The site on Enterococcus FliS, a flagellar protein, poses a mixed chemical problem: its helices present aliphatic and aromatic side chains alongside acidic and basic ones, so a binder has to bury greasy surface without stranding charges. The starting point here was a 90-residue helical minibinder. All structures and binding effects below are computed predictions, not measurements.

Target: MNYSVYQNNYLANEVMQASPKRLIELLLEGCIKNLKQAALAIDREDVNLAHNKLVRAQDIISELRYSINEEVGGEVAQQFIQLYEYINNQLLLANLKKDKVVVEKIEGMVEELLATWKQLEV

Starting binder: DEEEEEEEDRRELRRIVREFLEERRRRRERGDEDLDEDDVNHEDLLYAGRNFLRPRGAWIIALVAKNPEMLELLRRLHRRIFGDDAFRRR

Co-folded model of the target and the binder:
């Protein structure tokens, strides 16, 4: 009897135990999942689903962008902000054009971020 | 000092999660029933990011700044996006 009720608490439990590093990993993983689903939706010509998934990916990138403390972060913070803003601008354009090539390019960049983030030692 | 900050962070995370679960319960009581499981997970992540990560932005940058591979990745991505001579976009 372990159905959807049991699984509904999965993410809340992960968040309760997450370090800030792990929460960033979860955000990046969520972004990647939405980008993959958007690319599949574009292939199927499901414009509404592609739109919804790209907006969700943009929402996640926005949270990462605004988690950066601009006042104390210096040049590293500015470089991250520029990268996240580029990603969101590209996803906006990809959504307008339903451009799978741009979606997959951005997914690759987010995957590079996640892989590097996972190897950081706290 | 740092041990006290880590314990405070854990307490703050627990508070955030409790508020998040309460808001989720209130939404169900209002009849916001069009949300599926993926929508709920997405909202959970955004809520946690907004309420847990944003107050810790300086820690995030300090962690990144100490890691040579992350700094090199940023340089590679900036070169790929903006080119060798472009320092930043307008």
């Amino acid at each position: 009897m372990n159905y959807s009720v049991y699984q509904n608490n999965y993410l809340a439990n992960e968040v309760m135990q997450a370090s800030p590093k792990r929460l960033i990993e979860l955000l990046l993983e969520g972004c990647i999942k939405n980008l993959k689903q958007a690319a599949l939706a574009i292939d199927r010509e499901d414009v509404n689903l592609a739109h919804n998934k790209l907006v969700r990916a943009q929402d996640i990138i926005s949270e990462l962008r605004y988690s950066i403390n601009e006042e104390v972060g210096g040049e590293v913070a500015q470089q991250f902000i520029q990268l996240y803003e580029y990603i969101n601008n590209q996803l906006l354009l990809a959504n307008l054009k339903k451009d799978k090539v741009v979606v997959e390019k951005i997914e690759g960049m987010v995957e590079e971020l996640l892989a590097t983030w996972k190897q950081l030692e706290v | 000092d740092e041990e006290e900050e880590e314990e405070e962070d854990r307490r703050e995370l627990r508070r955030i999660v409790r508020e998040f679960l309460e808001e989720r319960r209130r939404r169900r009581e209002r009849g916001d029933e069009d949300l599926d499981e993926d929508d709920v997970n997405h909202e959970d992540l955004l809520y946690a990011g907004r309420n847990f990560l944003r107050p810790r932005g300086a820690w995030i940058i300090a962690l990144v700044a100490k890691n040579p591979e992350m700094l090199e990745l940023l340089r590679r991505l900036h070169r790929r996006i903006f080119g060798d001579d472009a320092f930043r976009r307008r």

Each design changed the binder and was compared with the baseline, meaning the best design up to that point.

## Design 1

M70H/H78L/I81M produced much weaker predicted binding. In helix 4, Met70 had nestled against FliS Phe80, Thr116, Trp117 and Leu120. Histidine kept only Leu120 of these and reached Glu121 as the pose shifted. Leu78 gave up a hydrogen bond to the target's Gln79 backbone, and Met81 left its Tyr86. Poorer hydrophobic filling may have contributed.

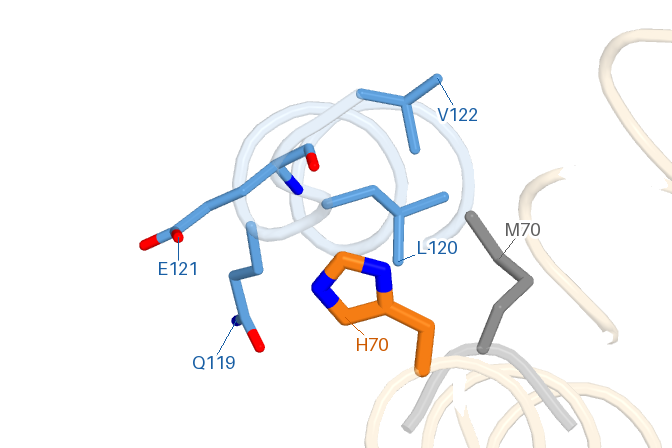
M70H near FliS Leu120 and Glu121, with the old binder laid onto the new pose (old side chain gray, new orange, target blue). Throughout, dashed lines are the polar contacts of just the one model drawn; the text follows the consensus of the predictions, so the two can differ.

## Design 2

With L45Y/L46Y/I61V, the binder was predicted to hold FliS far more loosely. In helix 2, Leu45 had touched the target's Leu11 and Leu26, and Leu46 its Asp59, Ile60 and Glu63. Adjacent tyrosines may have been too bulky, but no reliable pose emerged to check this.

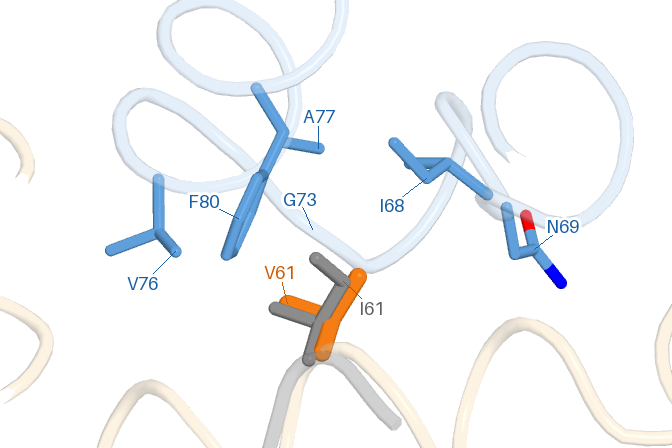
I61V with FliS Ile68, Gly73 and Ala77.

## Design 3

The modelled interaction suffered with L13F/R56I/H78F. Phe13 in helix 1 lost FliS Val15, and Phe78 stayed against the target's Gln79 but could not supply histidine's hydrogen bond. The binder's loop residue Ile56 gained FliS Pro20, apparently too little compensation in a shifted pose.

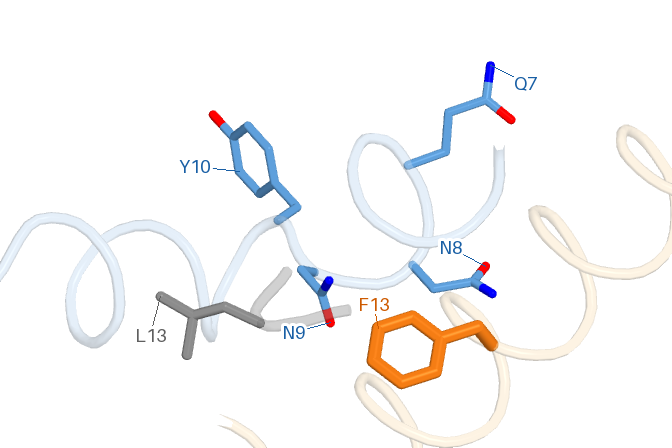
L13F near FliS Asn9 and Tyr10, with the old binder laid onto the new pose.

## Design 4

R54L/N67M was unfavorable for predicted binding. Arg54 in helix 2 had paired with FliS Glu63 and lain against Tyr66, whereas leucine reached only Ser67. Met67 kept the loop's contact with FliS Leu120, so the missing salt bridge was the likelier cause.

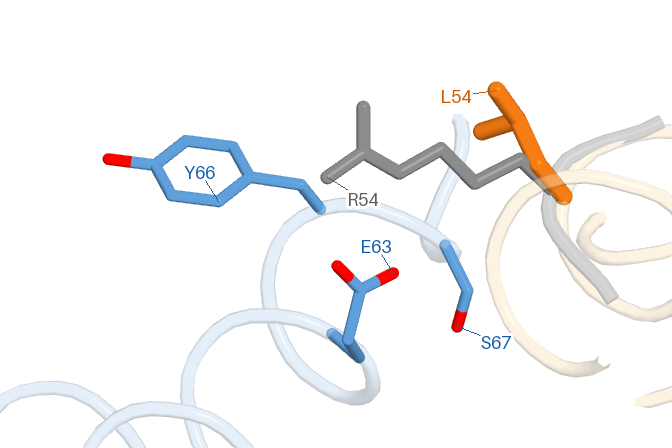
R54L with FliS Glu63, Tyr66 and Ser67.

## Design 5

For A48S/E69D/L74I, the prediction was weaker binding than the baseline. The polar Ser48 lost alanine's contact with FliS Leu23, and nearby binder Leu45 came off the target's Leu11, suggesting loosened helix 2 packing. Ile74 still met FliS Phe80, while Asp69 remained peripheral.

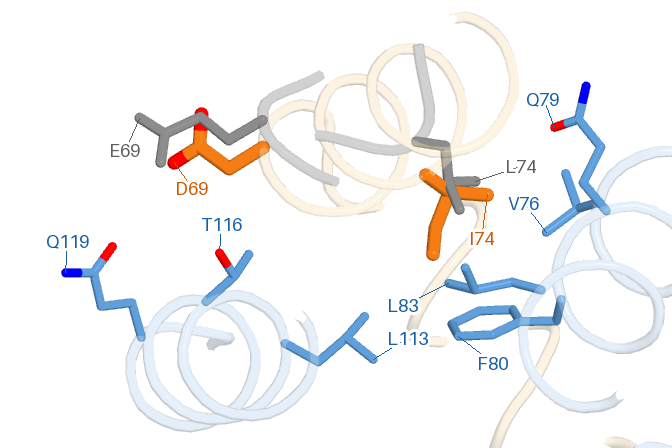
L74I and E69D with FliS Gln79, Phe80, Thr116 and Gln119.

## Design 6

What L13V/V64F/M70Y produced was a large drop in predicted binding. Val13 moved to FliS Met16, and Phe64 kept valine's partners, the target's Phe80 and Trp117. Tyr70 lost both those aromatics, and binder Arg76 lost its salt bridge. As with histidine, a rigid ring seemed a poor substitute for flexible methionine.

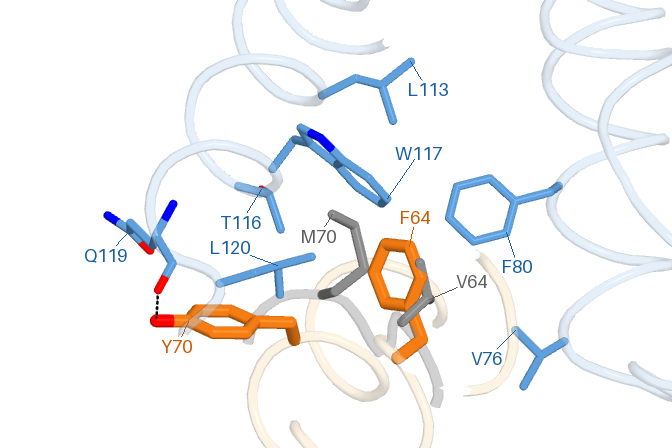
M70Y and V64F with FliS Phe80, Thr116, Trp117 and Leu120.

## Design 7

Once I61V/V64H was introduced, modelled binding loosened. In helix 3, the shorter Val61 no longer reached FliS Ile68. His64 still touched the target's Phe80 and Trp117, but burying a polar ring there probably carried a cost.

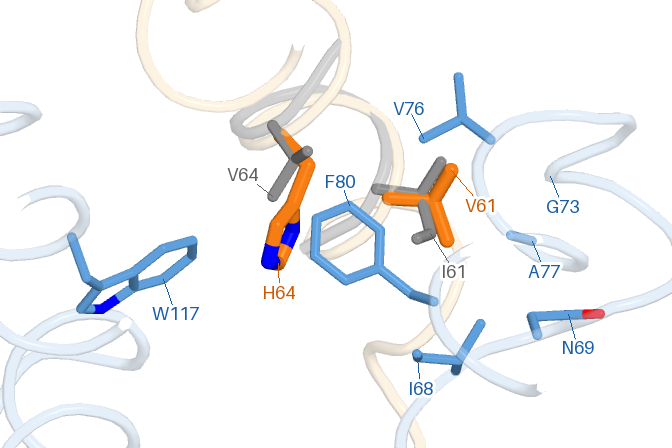
I61V and V64H with FliS Ile68, Phe80 and Trp117.

## Design 8

The predicted interaction was essentially unaffected by W59Y/I61L/R76T, so the baseline stayed. Tyr59 kept FliS Pro20, Leu61 held only Ala77, and Thr76 lost the salt bridge to Glu112. New contacts from binder Ile60 to the target's Pro20 and Trp117 may have offset the losses.

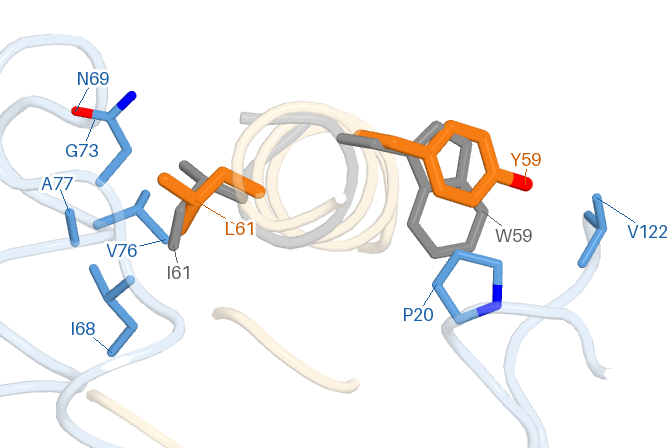
I61L and W59Y with FliS Pro20, Ile68 and Ala77.

## Design 9

R24Q/H42W/R50H was about neutral for predicted binding and was not kept. Trp42 retained FliS Arg56 and Ile60 and added Gly30. His50 lost the salt bridge to the target's Glu63 but kept the backbone hydrogen bond. Gln24 stayed off the target, while the shifted pose traded some helix 2 contacts for helix 1 contacts.

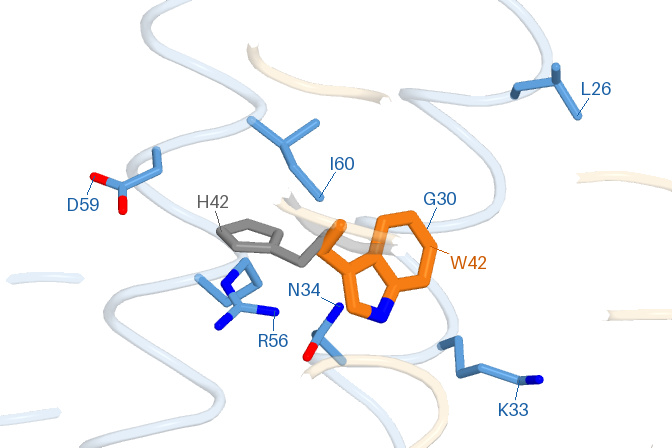
H42W with FliS Gly30, Arg56 and Ile60.

## Design 10

The call on W59R/R80K/R88Q was a large predicted improvement, making this the new baseline. Arg59 only grazed FliS Pro20, where tryptophan had rested. Lys80 lost the salt bridge to the target's Glu112, and Gln88 made no lasting contact. These local changes did not explain the gain. Helix 1 did pick up FliS Ala12 and Ala18, but no single change could be credited.

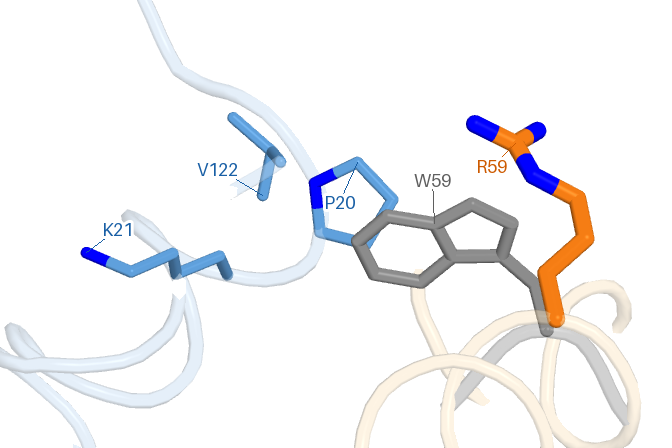
W59R with FliS Pro20, Lys21 and Val122.

## Design 11

N41E/F87L left predicted binding about the same and was dropped. Glu41 only brushed FliS Leu11, which asparagine had leaned on, and position 87 stayed clear of the target. That asparagine contact seemed to matter little.

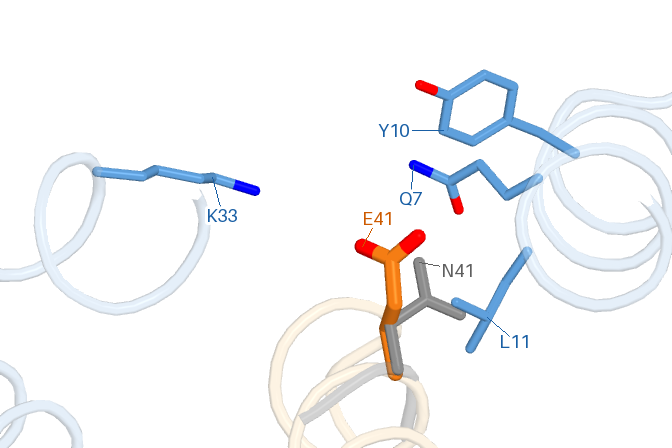
N41E with FliS Tyr10 and Leu11.

## Design 12

With R24V/D34E, the binder was expected to bind more loosely. Arg24 had merely skimmed FliS Asn9, and neither replacement engaged the target, so direct contacts offered little explanation. Elsewhere, binder Phe20 and Leu45 lost the target's Ala12 and Leu27, respectively.

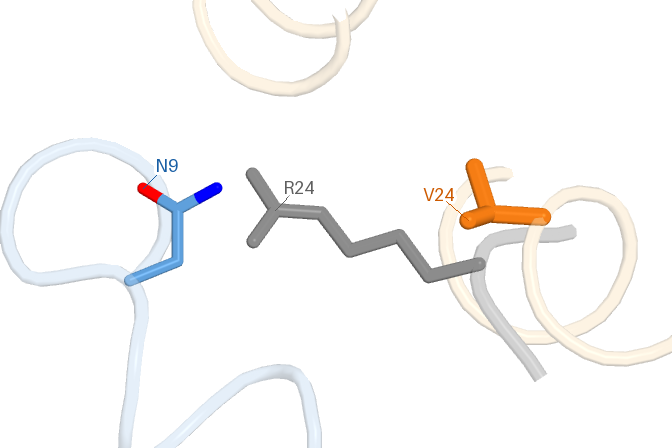
R24V near FliS Asn9.

## Design 13

The modelled interaction suffered badly with L53K/R56W. Leu53 in helix 2 had covered FliS Pro20, Leu23 and Ile24. Lysine made no stable contact, and neither did the binder's Trp56. Putting a charge on this hydrophobic patch was the most plausible problem.

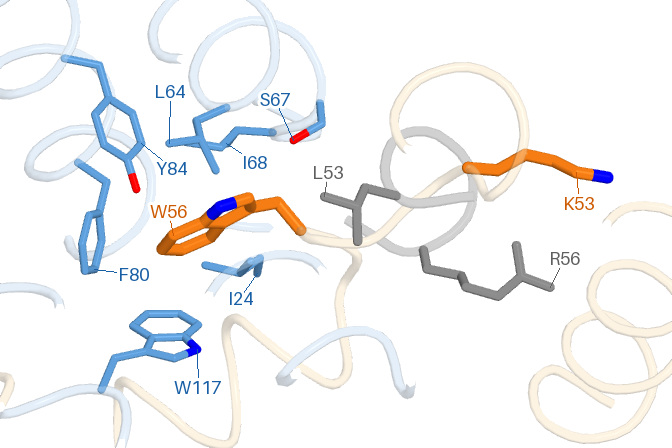
L53K and R56W with FliS Ile24, Leu64 and Ser67.

## Design 14

L46N/L74W/I81L was strongly unfavorable in the prediction. Asn46 left FliS Asp59 and Ile60 for Glu63, removing nonpolar cover from helix 2. Leu81 kept isoleucine's partners. Trp74 touched more of the target, including Leu83 and Leu113, but displaced or accompanied the loss of binder Leu77's contact with that Leu83, hinting at crowding.

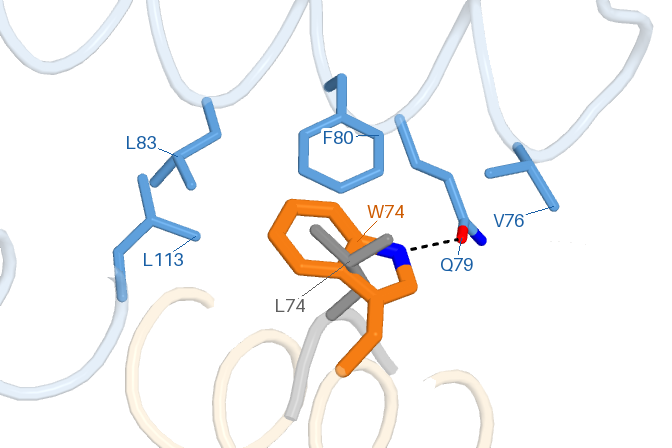
L74W with FliS Gln79, Phe80, Leu83 and Leu113.

## Design 15

For R14N/L46I, predicted binding was roughly unchanged, and the baseline stood. Asn14 largely withdrew from FliS Met16. Ile46 preserved the packing against the target's Asp59 and Ile60, consistent with this position suiting a medium-sized aliphatic side chain.

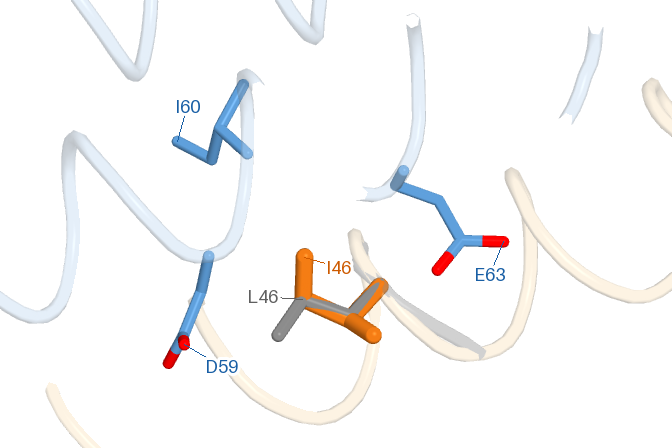
L46I with FliS Asp59, Ile60 and Glu63.

## Design 16

H42R/R56H/L63I produced far weaker modelled binding. Arg42 formed a salt bridge with FliS Asp59, but lost Ile60 and sat close to the target's Arg56. Since uncharged tryptophan had been tolerated here, repulsion was a reasonable suspect. Binder His56 gained FliS Pro20, while Ile63 lost FliS Leu120.

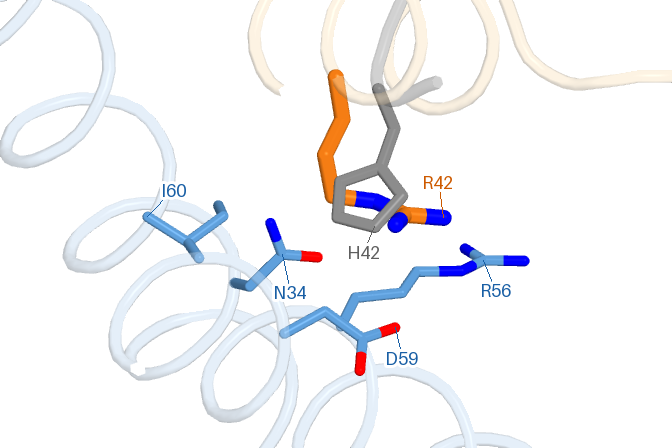
H42R with FliS Arg56, Asp59 and Ile60.

## Design 17

Once L13M/D44L was adopted, predicted binding tightened, and this became the baseline. Asp44 in helix 2 had hardly touched FliS Leu11, whereas leucine settled against Leu11, Ala12 and Val15. Met13 kept the target's Val15 and exchanged Ala18 for Met16. Replacing a carboxylate beside this greasy stretch probably helped, although the changes were not tested separately.

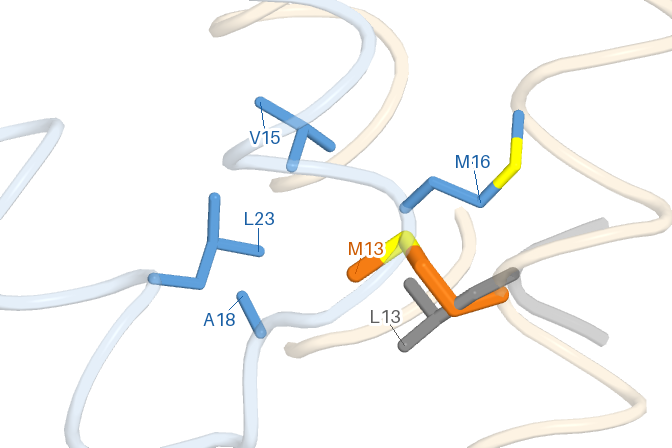
L13M with FliS Val15, Met16 and Ala18.

## Design 18

The computed interaction was little affected by R18S/R50Q/F82Y, which was not carried forward. Gln50 preserved the backbone hydrogen bond with FliS Glu63, and Ser18 stayed off the target. Tyr82 lost FliS Gln82 and Tyr86, perhaps balanced by a salt bridge from binder Lys80 to the target's Glu112.

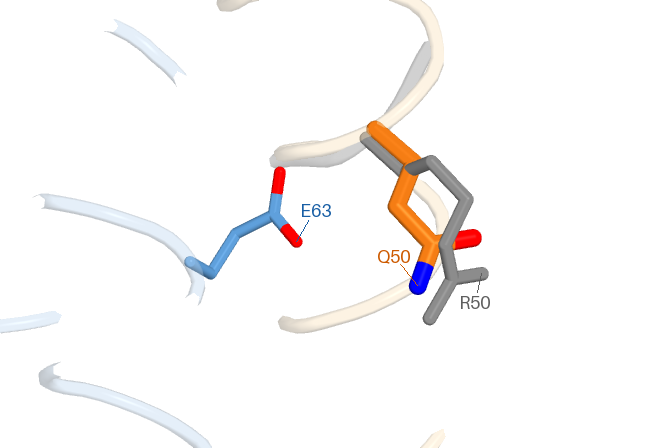
R50Q with FliS Glu63.

## The best design and what the predictions favor

Design 17 was the best overall, carrying L13M/D44L/W59R/R80K/R88Q. It had a confidently modelled interface and was predicted to bind far better than the starting binder.

Final binder: DEEEEEEEDRREMRRIVREFLEERRRRRERGDEDLDEDDVNHELLLYAGRNFLRPRGARIIALVAKNPEMLELLRRLHRKIFGDDAFQRR

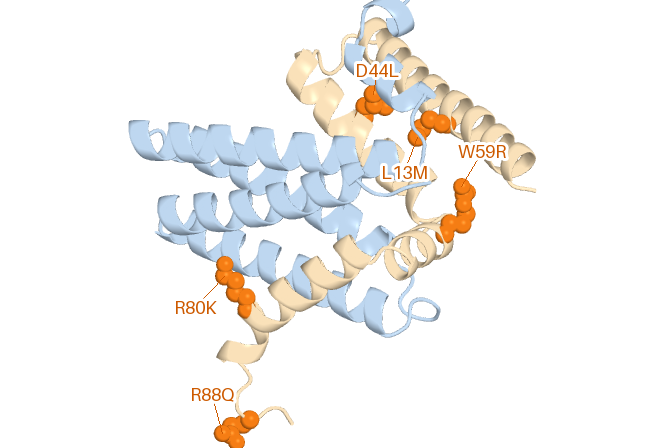
The final complex, with FliS pale blue, the binder pale orange and side chains that differ from the start as orange spheres.

Changes always came in groups, so preferences at single positions were inferences. The predictions favored nonpolar side chains along binder helix 2: leucine at 44 and 45 against FliS Leu11, leucine or isoleucine at 46 against Ile60, alanine at 48 against Leu23, and leucine at 53 over Pro20, Leu23 and Ile24. Binder Met13 suited the target's Val15 and Met16. In helices 3 and 4, the favored arrangement placed Val64, flexible Met70 and Leu74 around FliS Phe80, with the first two also meeting Trp117.

Among polar contacts, the predictions favored keeping binder Arg54 against FliS Glu63, an uncharged ring at 42 and histidine at 78. The salt bridges from binder positions 50, 76 and 80 looked more expendable. They argued against positive charge at 42 or 53, polar residues at 46, 48 or 64, and rings at 64, 70 or 74, or at 45 and 46 together.